Designing a minibinder against a YCII-related domain protein

The surface that the binder covered was made largely of loops, rich in proline and oily side chains, with a helix and short stretches of strand alongside. It belongs to a YCII-related domain-containing protein from Acidobacteriaceae. All structures and binding effects here were predicted by a model, and experiments might disagree.

Target sequence: MELMAHFFIKLIGPRPTFPFDMNESERALMTQHAQYFQERFNQRKVLIYGPVMDPQGPYGMGVLEVADDAEARGIMDADPSVVAGLNRYEMYPMKIGGAQASAV

The 68-residue starting binder, our first lead: MREERRESLRRFVRLWLRLGLDNPEFRKDPEEAARSLAAYLGFGDDPERREVISATARDFLEELRRRR

A model of the two together, with the target as the first chain:
Amino acid sequence: MELMAHFFIKLIGPRPTFPFDMNESERALMTQHAQYFQERFNQRKVLIYGPVMDPQGPYGMGVLEVADDAEARGIMDADPSVVAGLNRYEMYPMKIGGAQASAV
Amino acid sequence: MREERRESLRRFVRLWLRLGLDNPEFRKDPEEAARSLAAYLGFGDDPERREVISATARDFLEELRRRR
């Protein structure tokens, strides 16, 4: 079994109200972004992802399981929403302390 | 959409609103805000999920008006 690296991703939108006031082109980019992340999840490159309800500004989170930081950067730099300049991301190495299946 | 998923989305929207995320977009135009939120949550332009979101927000905002 190969040793894998894990990275926490924080995906940050252009403004704190973004989830609620997107225009048409922003919604199209977020649809592409969602499809992009779903595919990486299906490839087992993403272990968990989704929006976080931060009152100071919602953001997306993800935990990547990849070979190294170069692969993690490659995945995030190719996200359509990042390529278009809509979203930016922060990436931090992490250790998984545990994971369980979601209840419902 | 299965009822369990509908209820889960309903609970998420209520939790978001209860945790104090003041969002004037829902007060101004719940249908447009729901369209945006559905896209943000990864559902695309799914009319059923948009309706669950907008209806939940309207019910919650009406509940707040009754409380002062």

Each mutant was made from, and compared with, the current lead. Changes always refer to binder residues.

1. We began with E25R/G42W. E25, in helix 2, lay against the target's F20 and its like-charged D21, while loop residue G42 grazed target A34. The mutant was predicted to bind worse, and the model could not place it reliably. Arginine should suit a nearby acid, so perhaps the bulky tryptophan was the problem, but neither was tested alone.

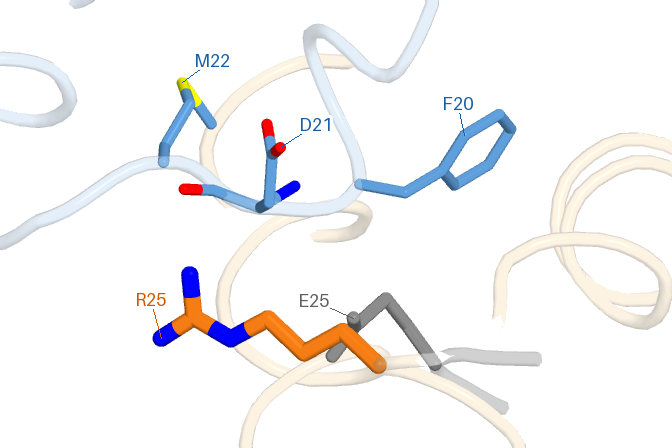
E25R near target F20, D21 and M22, with the old side chain gray, the new one orange and target residues blue. Throughout, dashed lines are the polar contacts of just the one model drawn; the text counts only contacts that most of the models share.

2. Next came E25L/Y40S. Besides E25, this replaced a helix 3 tyrosine that nestled among target F18, P19, M22, M30, P51 and P58 and hydrogen-bonded to the backbone of Y59. Predicted affinity was lower, with no dependable binding mode. Serine probably left that oily pocket empty, though the leucine may have contributed.

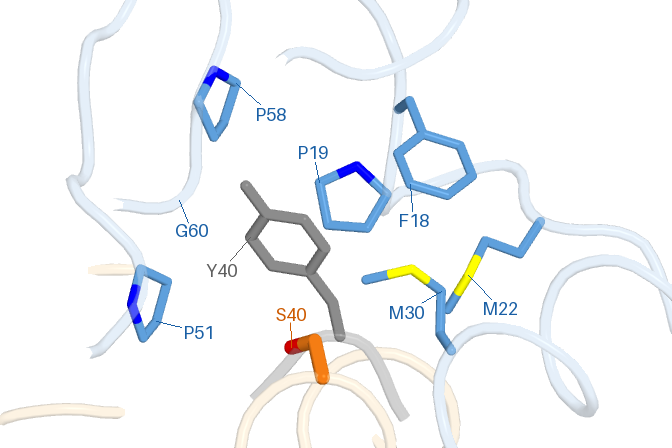
Y40S among target F18, P19, M22, M30, P51 and P58.

3. S36N changed a helix 3 serine that hydrogen-bonded to the target backbone from P19 through M22. Predicted binding was essentially unchanged. Asparagine kept the bonds to F20 and M22 and added one to target R27, but binder L37 lost its backbone bond to P19. Gains and losses apparently cancelled, and we kept serine.

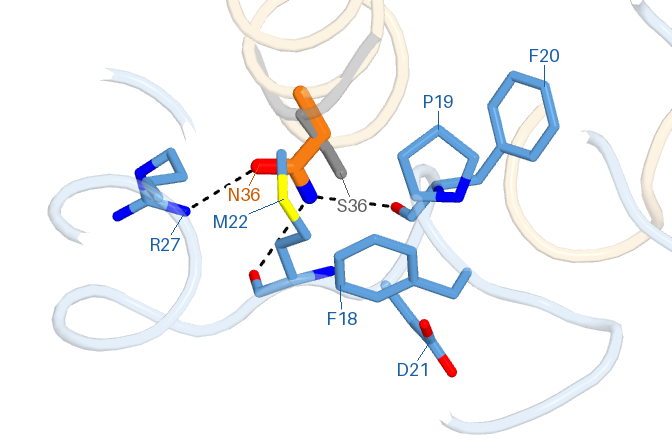
S36N beside target P19, F20, D21, M22 and R27.

4. F12H/Y40T replaced the pocket tyrosine along with F12, which rested on target M53 from helix 1. The pair was predicted to destabilize the complex, and the binder's placement became uncertain. Both changes plausibly offered too little hydrophobic surface to oily partners.

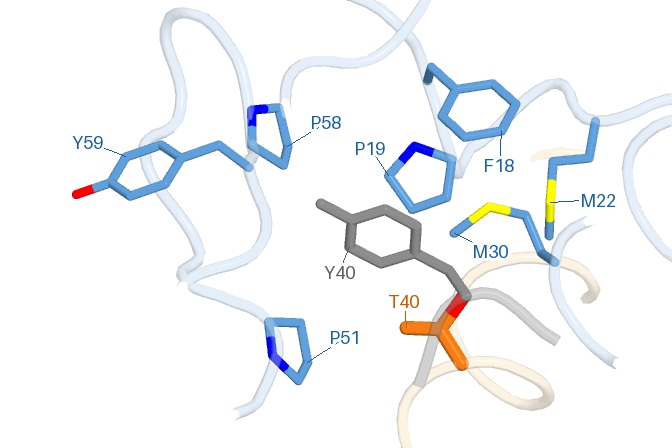
Y40T with target F18, P19, M22, M30, P51 and P58.

5. In N23E/F26H, both original residues, one in a loop and one in helix 2, touched target F20. This mutant was predicted to bind worse and had no trustworthy pose. A charge and a polar ring may be poor company for that phenylalanine.

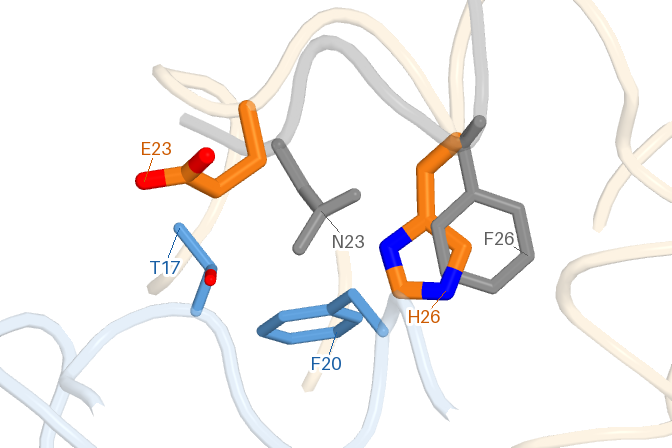
N23E and F26H near target T17 and F20.

6. A39S/Y40E altered neighbors in helix 3, the alanine against target R27 and the tyrosine in its pocket. Predicted affinity was far lower, and no convincing complex emerged. Burying a carboxylate among prolines and methionines would be costly, although the serine's share is unknown.

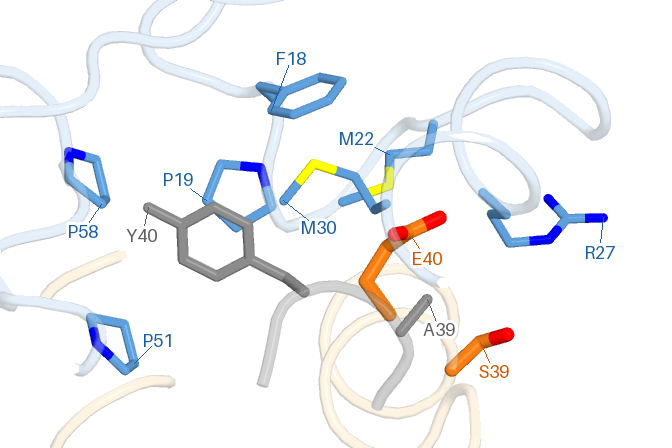
A39S and Y40E, laid onto the earlier design's pose, with target P19, M22, R27, M30 and P58.

7. A33L enlarged a helix 3 alanine that only brushed target P19 and F20. That single change was predicted to diminish binding, leaving the pose unresolved. There was probably too little room for leucine so close to the target loop.

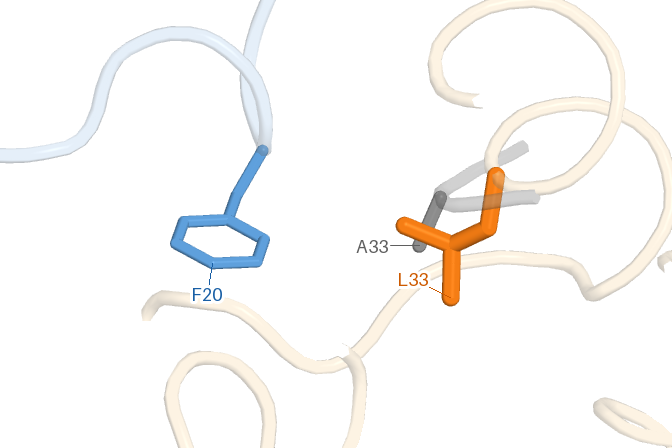
A33L beside target F20.

8. L19I/E25V paired a helix 1 leucine that had no steady target contact with the glutamate beside target F20 and D21. Predicted affinity was lower, again without a reliable pose. Both new side chains are beta-branched and may have strained their helices. Still, none of the mutants removing E25's apparent charge repulsion had helped.

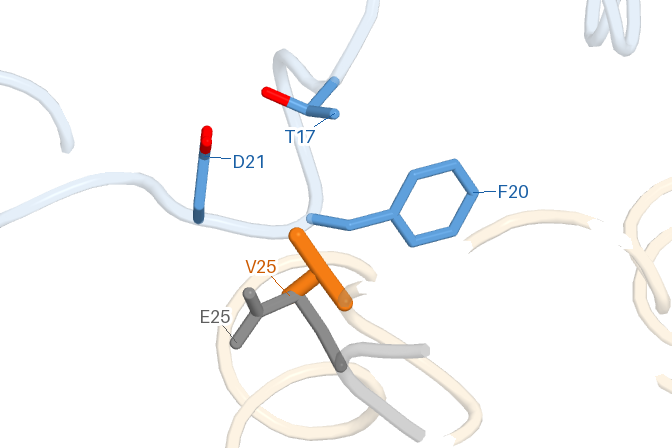
E25V near target T17, F20 and D21.

9. N23D/L37E replaced two residues touching target F20, with L37 also bonded, backbone to backbone, to target P19. The mutant was predicted to bind far worse and could not be positioned with confidence. Two new acids beside an oily ring, near target D21, were likely a poor match.

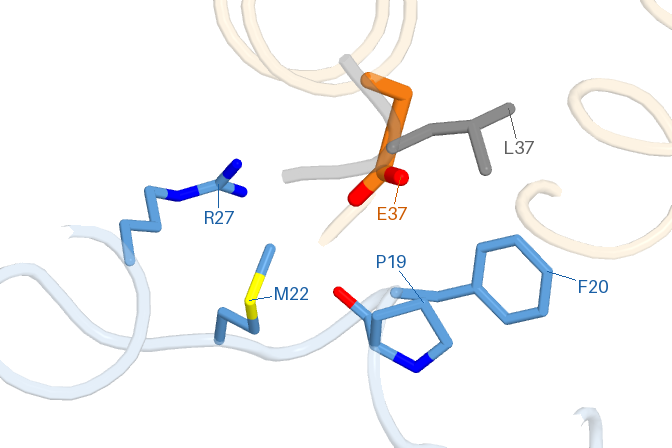
L37E with target P19, F20, M22 and R27.

10. L37Y/L41I changed helix 3 leucines lying against target F20 and P51, respectively. These changes were predicted to destabilize the complex, whose geometry became doubtful. Both were still largely hydrophobic, which suggests that shape mattered at one or both sites.

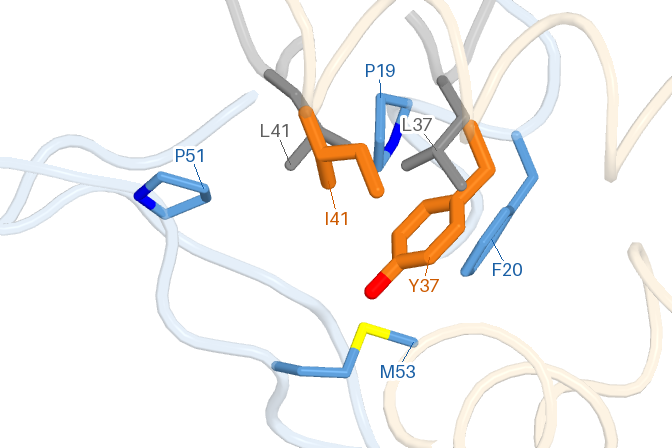
L37Y and L41I near target P19, F20, P51 and M53.

11. N23V revisited the loop asparagine that touched target F20. It was predicted to boost binding greatly, and became the current lead. Valine met both T17 and F20 of the target, and the pose shifted. Binder W16 reached target P51 and V52, binder R5 bonded to the backbone of target A103, and the like-charge approaches of binder E25 and R35 eased. A compact nonpolar group apparently suited this spot, consistent with the poor showing of the pairs that put acids here.

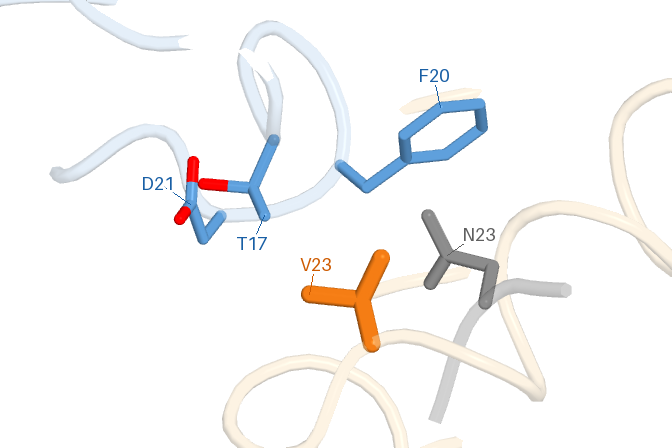
N23V with target T17, F20 and D21.

12. L15R/A33S changed a helix 1 leucine on target M53 and the alanine grazing target F20. Predicted affinity was higher, and both changes were carried forward. Arginine still lay on M53, presumably through its aliphatic stem, and serine still only skimmed F20, so the contacts did not explain the gain.

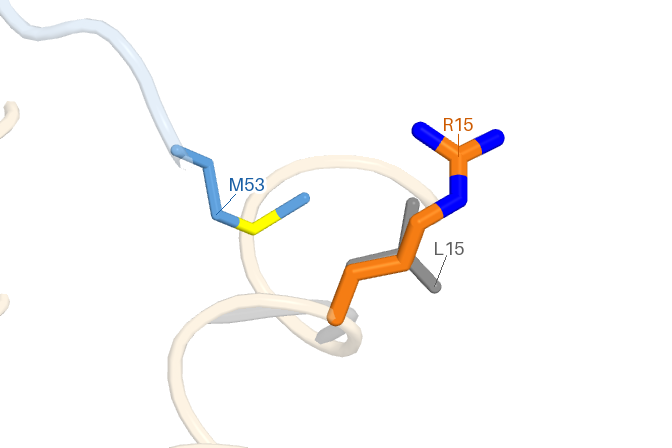
L15R beside target M53.

13. R15W/F26Y altered that arginine on target M53 and the phenylalanine on target F20. The pair was predicted to diminish binding sharply. Each new residue kept its partner, but the binder shifted, and its W16, L37 and Y40 lost touch with target V52, F20 and M22, respectively. Extra bulk at either site may have displaced better contacts.

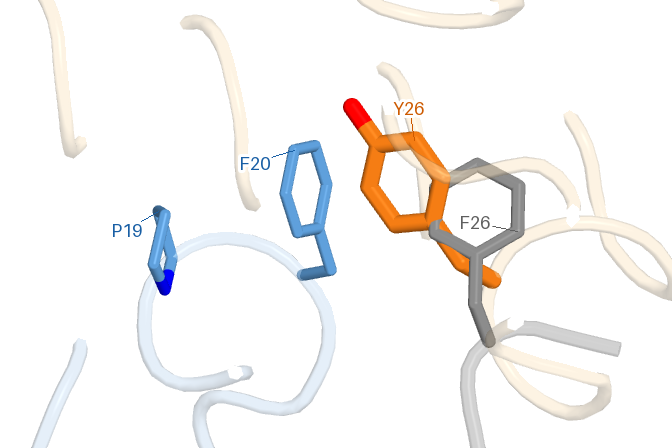
F26Y near target P19 and F20.

14. In R5A/V23I, the helix 1 arginine had touched target A103, and the valine had touched target T17, F20 and D21. Predicted affinity hardly moved, so the current lead stayed. Alanine made no steady contact, while isoleucine retained T17 and F20. The arginine's contact seemed dispensable, and position 23 seemed to accept either branched residue.

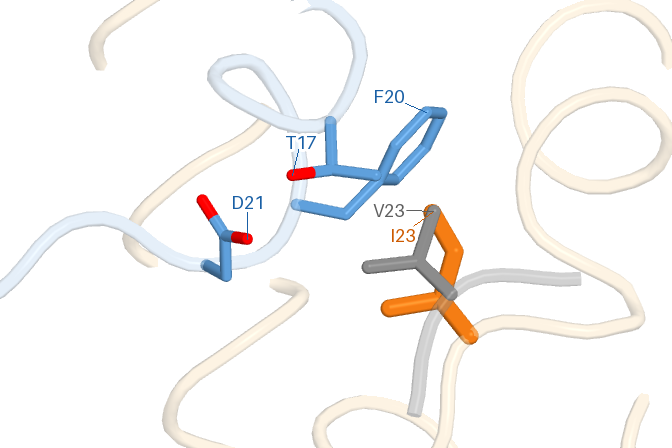
V23I with target T17, F20 and D21.

15. L19I/D45S changed a leucine that by now lay against target F20, M53 and P55, plus a loop aspartate without a steady partner. The mutant was predicted to bind about equally well and was not kept. Isoleucine held F20 and M53 but lost P55, and serine found no partner. Position 19 appeared tolerant, at least in this background.

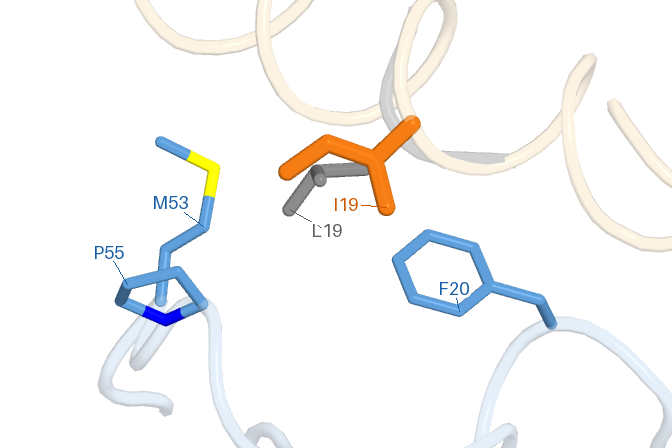
L19I near target F20, M53 and P55.

16. W16M/E31D replaced a helix 1 tryptophan spread across target P19, F20, P51, V52, M53 and P58, and a helix 3 glutamate with no lasting contact. The changes were predicted to stabilize the complex, giving a new lead. Methionine kept only M53, but the pose shifted so that binder S33 hydrogen-bonded to the backbone of target F20, and both S33 and S36 pressed against that residue. The slimmer side chain may have let helix 3 settle closer, though the aspartate's role was not isolated.

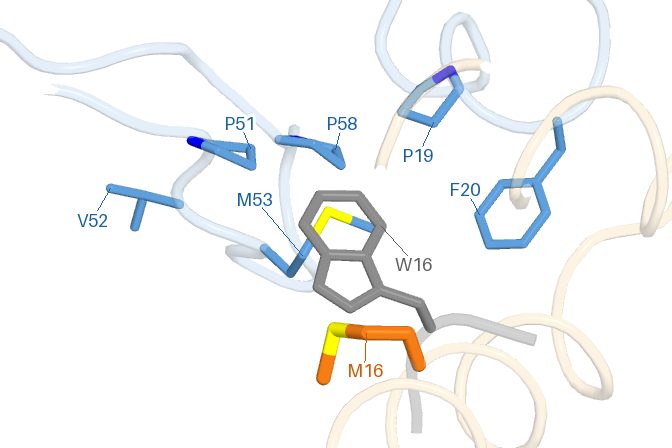
W16M with target P19, F20, P51, V52, M53 and P58.

17. R35A/A55E removed a helix 3 arginine near the like-charged target R27 and changed a helix 4 alanine that had no steady partner. Predicted affinity was lower. The new alanine touched R27 and the glutamate stayed clear of the target. Other contacts formed, but binder S33 no longer pressed against target F20. No clear cause emerged, and relieving a repulsion had again not been enough.

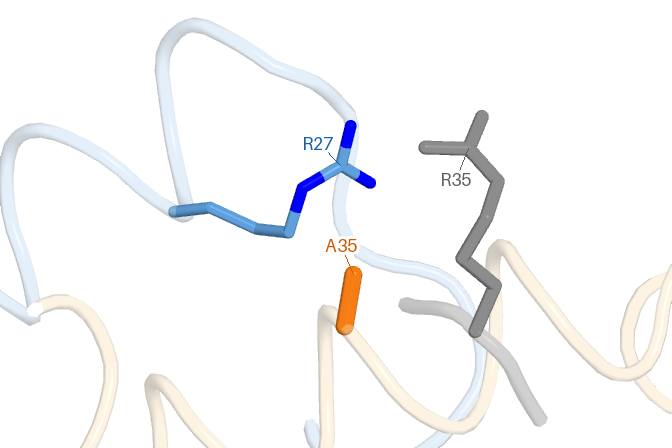
R35A beside target R27, with the old binder laid onto the new pose.

18. S8E/L21R changed a helix 1 serine and a loop leucine, neither then in steady contact with the target. This mutant was predicted to bind better and became the current lead. The new residues made no steady contacts either, but binder M16 reached target P19, Y40 regained P58, and D45 hydrogen-bonded to target Q35. The effect was presumably indirect, perhaps through the binder's own fold.

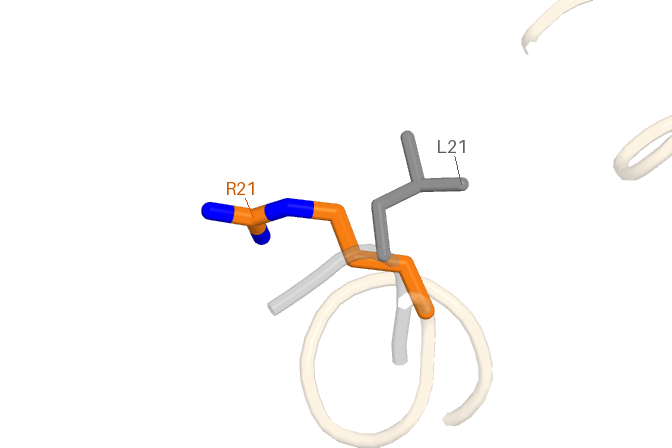
L21R, with no target residue close enough to be drawn.

19. V13A/L17F altered helix 1, where the valine had no steady target contact and the leucine just reached target F20. The pair was predicted to boost binding, and we kept it. Phenylalanine now sat firmly against F20, while alanine stayed off the target. Contact between the aromatic rings was a plausible reason, possibly with the smaller alanine making room.

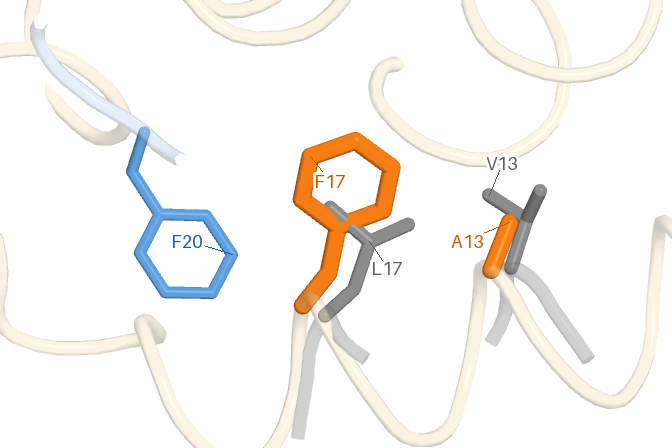
V13A and L17F near target F20.

That mutant was the best overall, carrying S8E/V13A/L15R/W16M/L17F/L21R/N23V/E31D/A33S. It was predicted to bind far better than the start, with a confidently modelled interface.

Final sequence: MREERREELRRFARRMFRLGRDVPEFRKDPDESARSLAAYLGFGDDPERREVISATARDFLEELRRRR

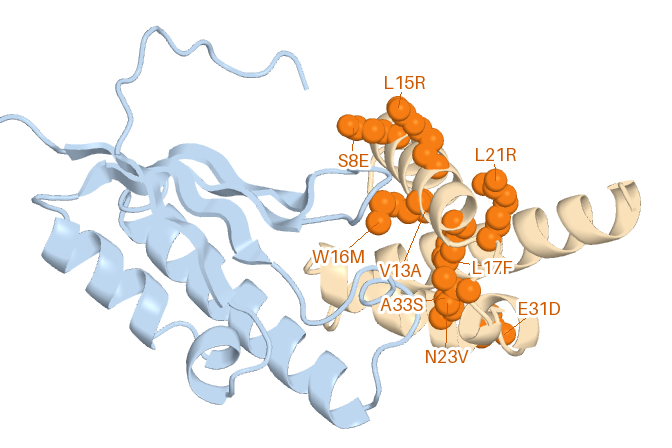
The final complex, target pale blue and binder pale orange, with side chains that differ from the start as orange spheres.

So what does this target want? The predictions favor surrounding its F20 with nonpolar side chains: valine, or probably isoleucine, at binder position 23, phenylalanine at 17 and methionine at 16. They favor small polar residues at binder positions 33 and 36, which hydrogen-bond to the same target loop, alongside the backbone of L37. Binder Y40 should stay in the pocket around target P19, M22, P51 and P58, since every mutant replacing it fared worse, albeit always with another change. Binder F12, R15, M16 and L19 cover target M53, and L41 covers target P51.

The predictions argue against bulk at binder position 33 and, less cleanly, against acids at 23, 37 and 40 or larger rings at 15 and 26. They give little reason to remove the like charges at binder E25 and R35, both of which remained in the best design.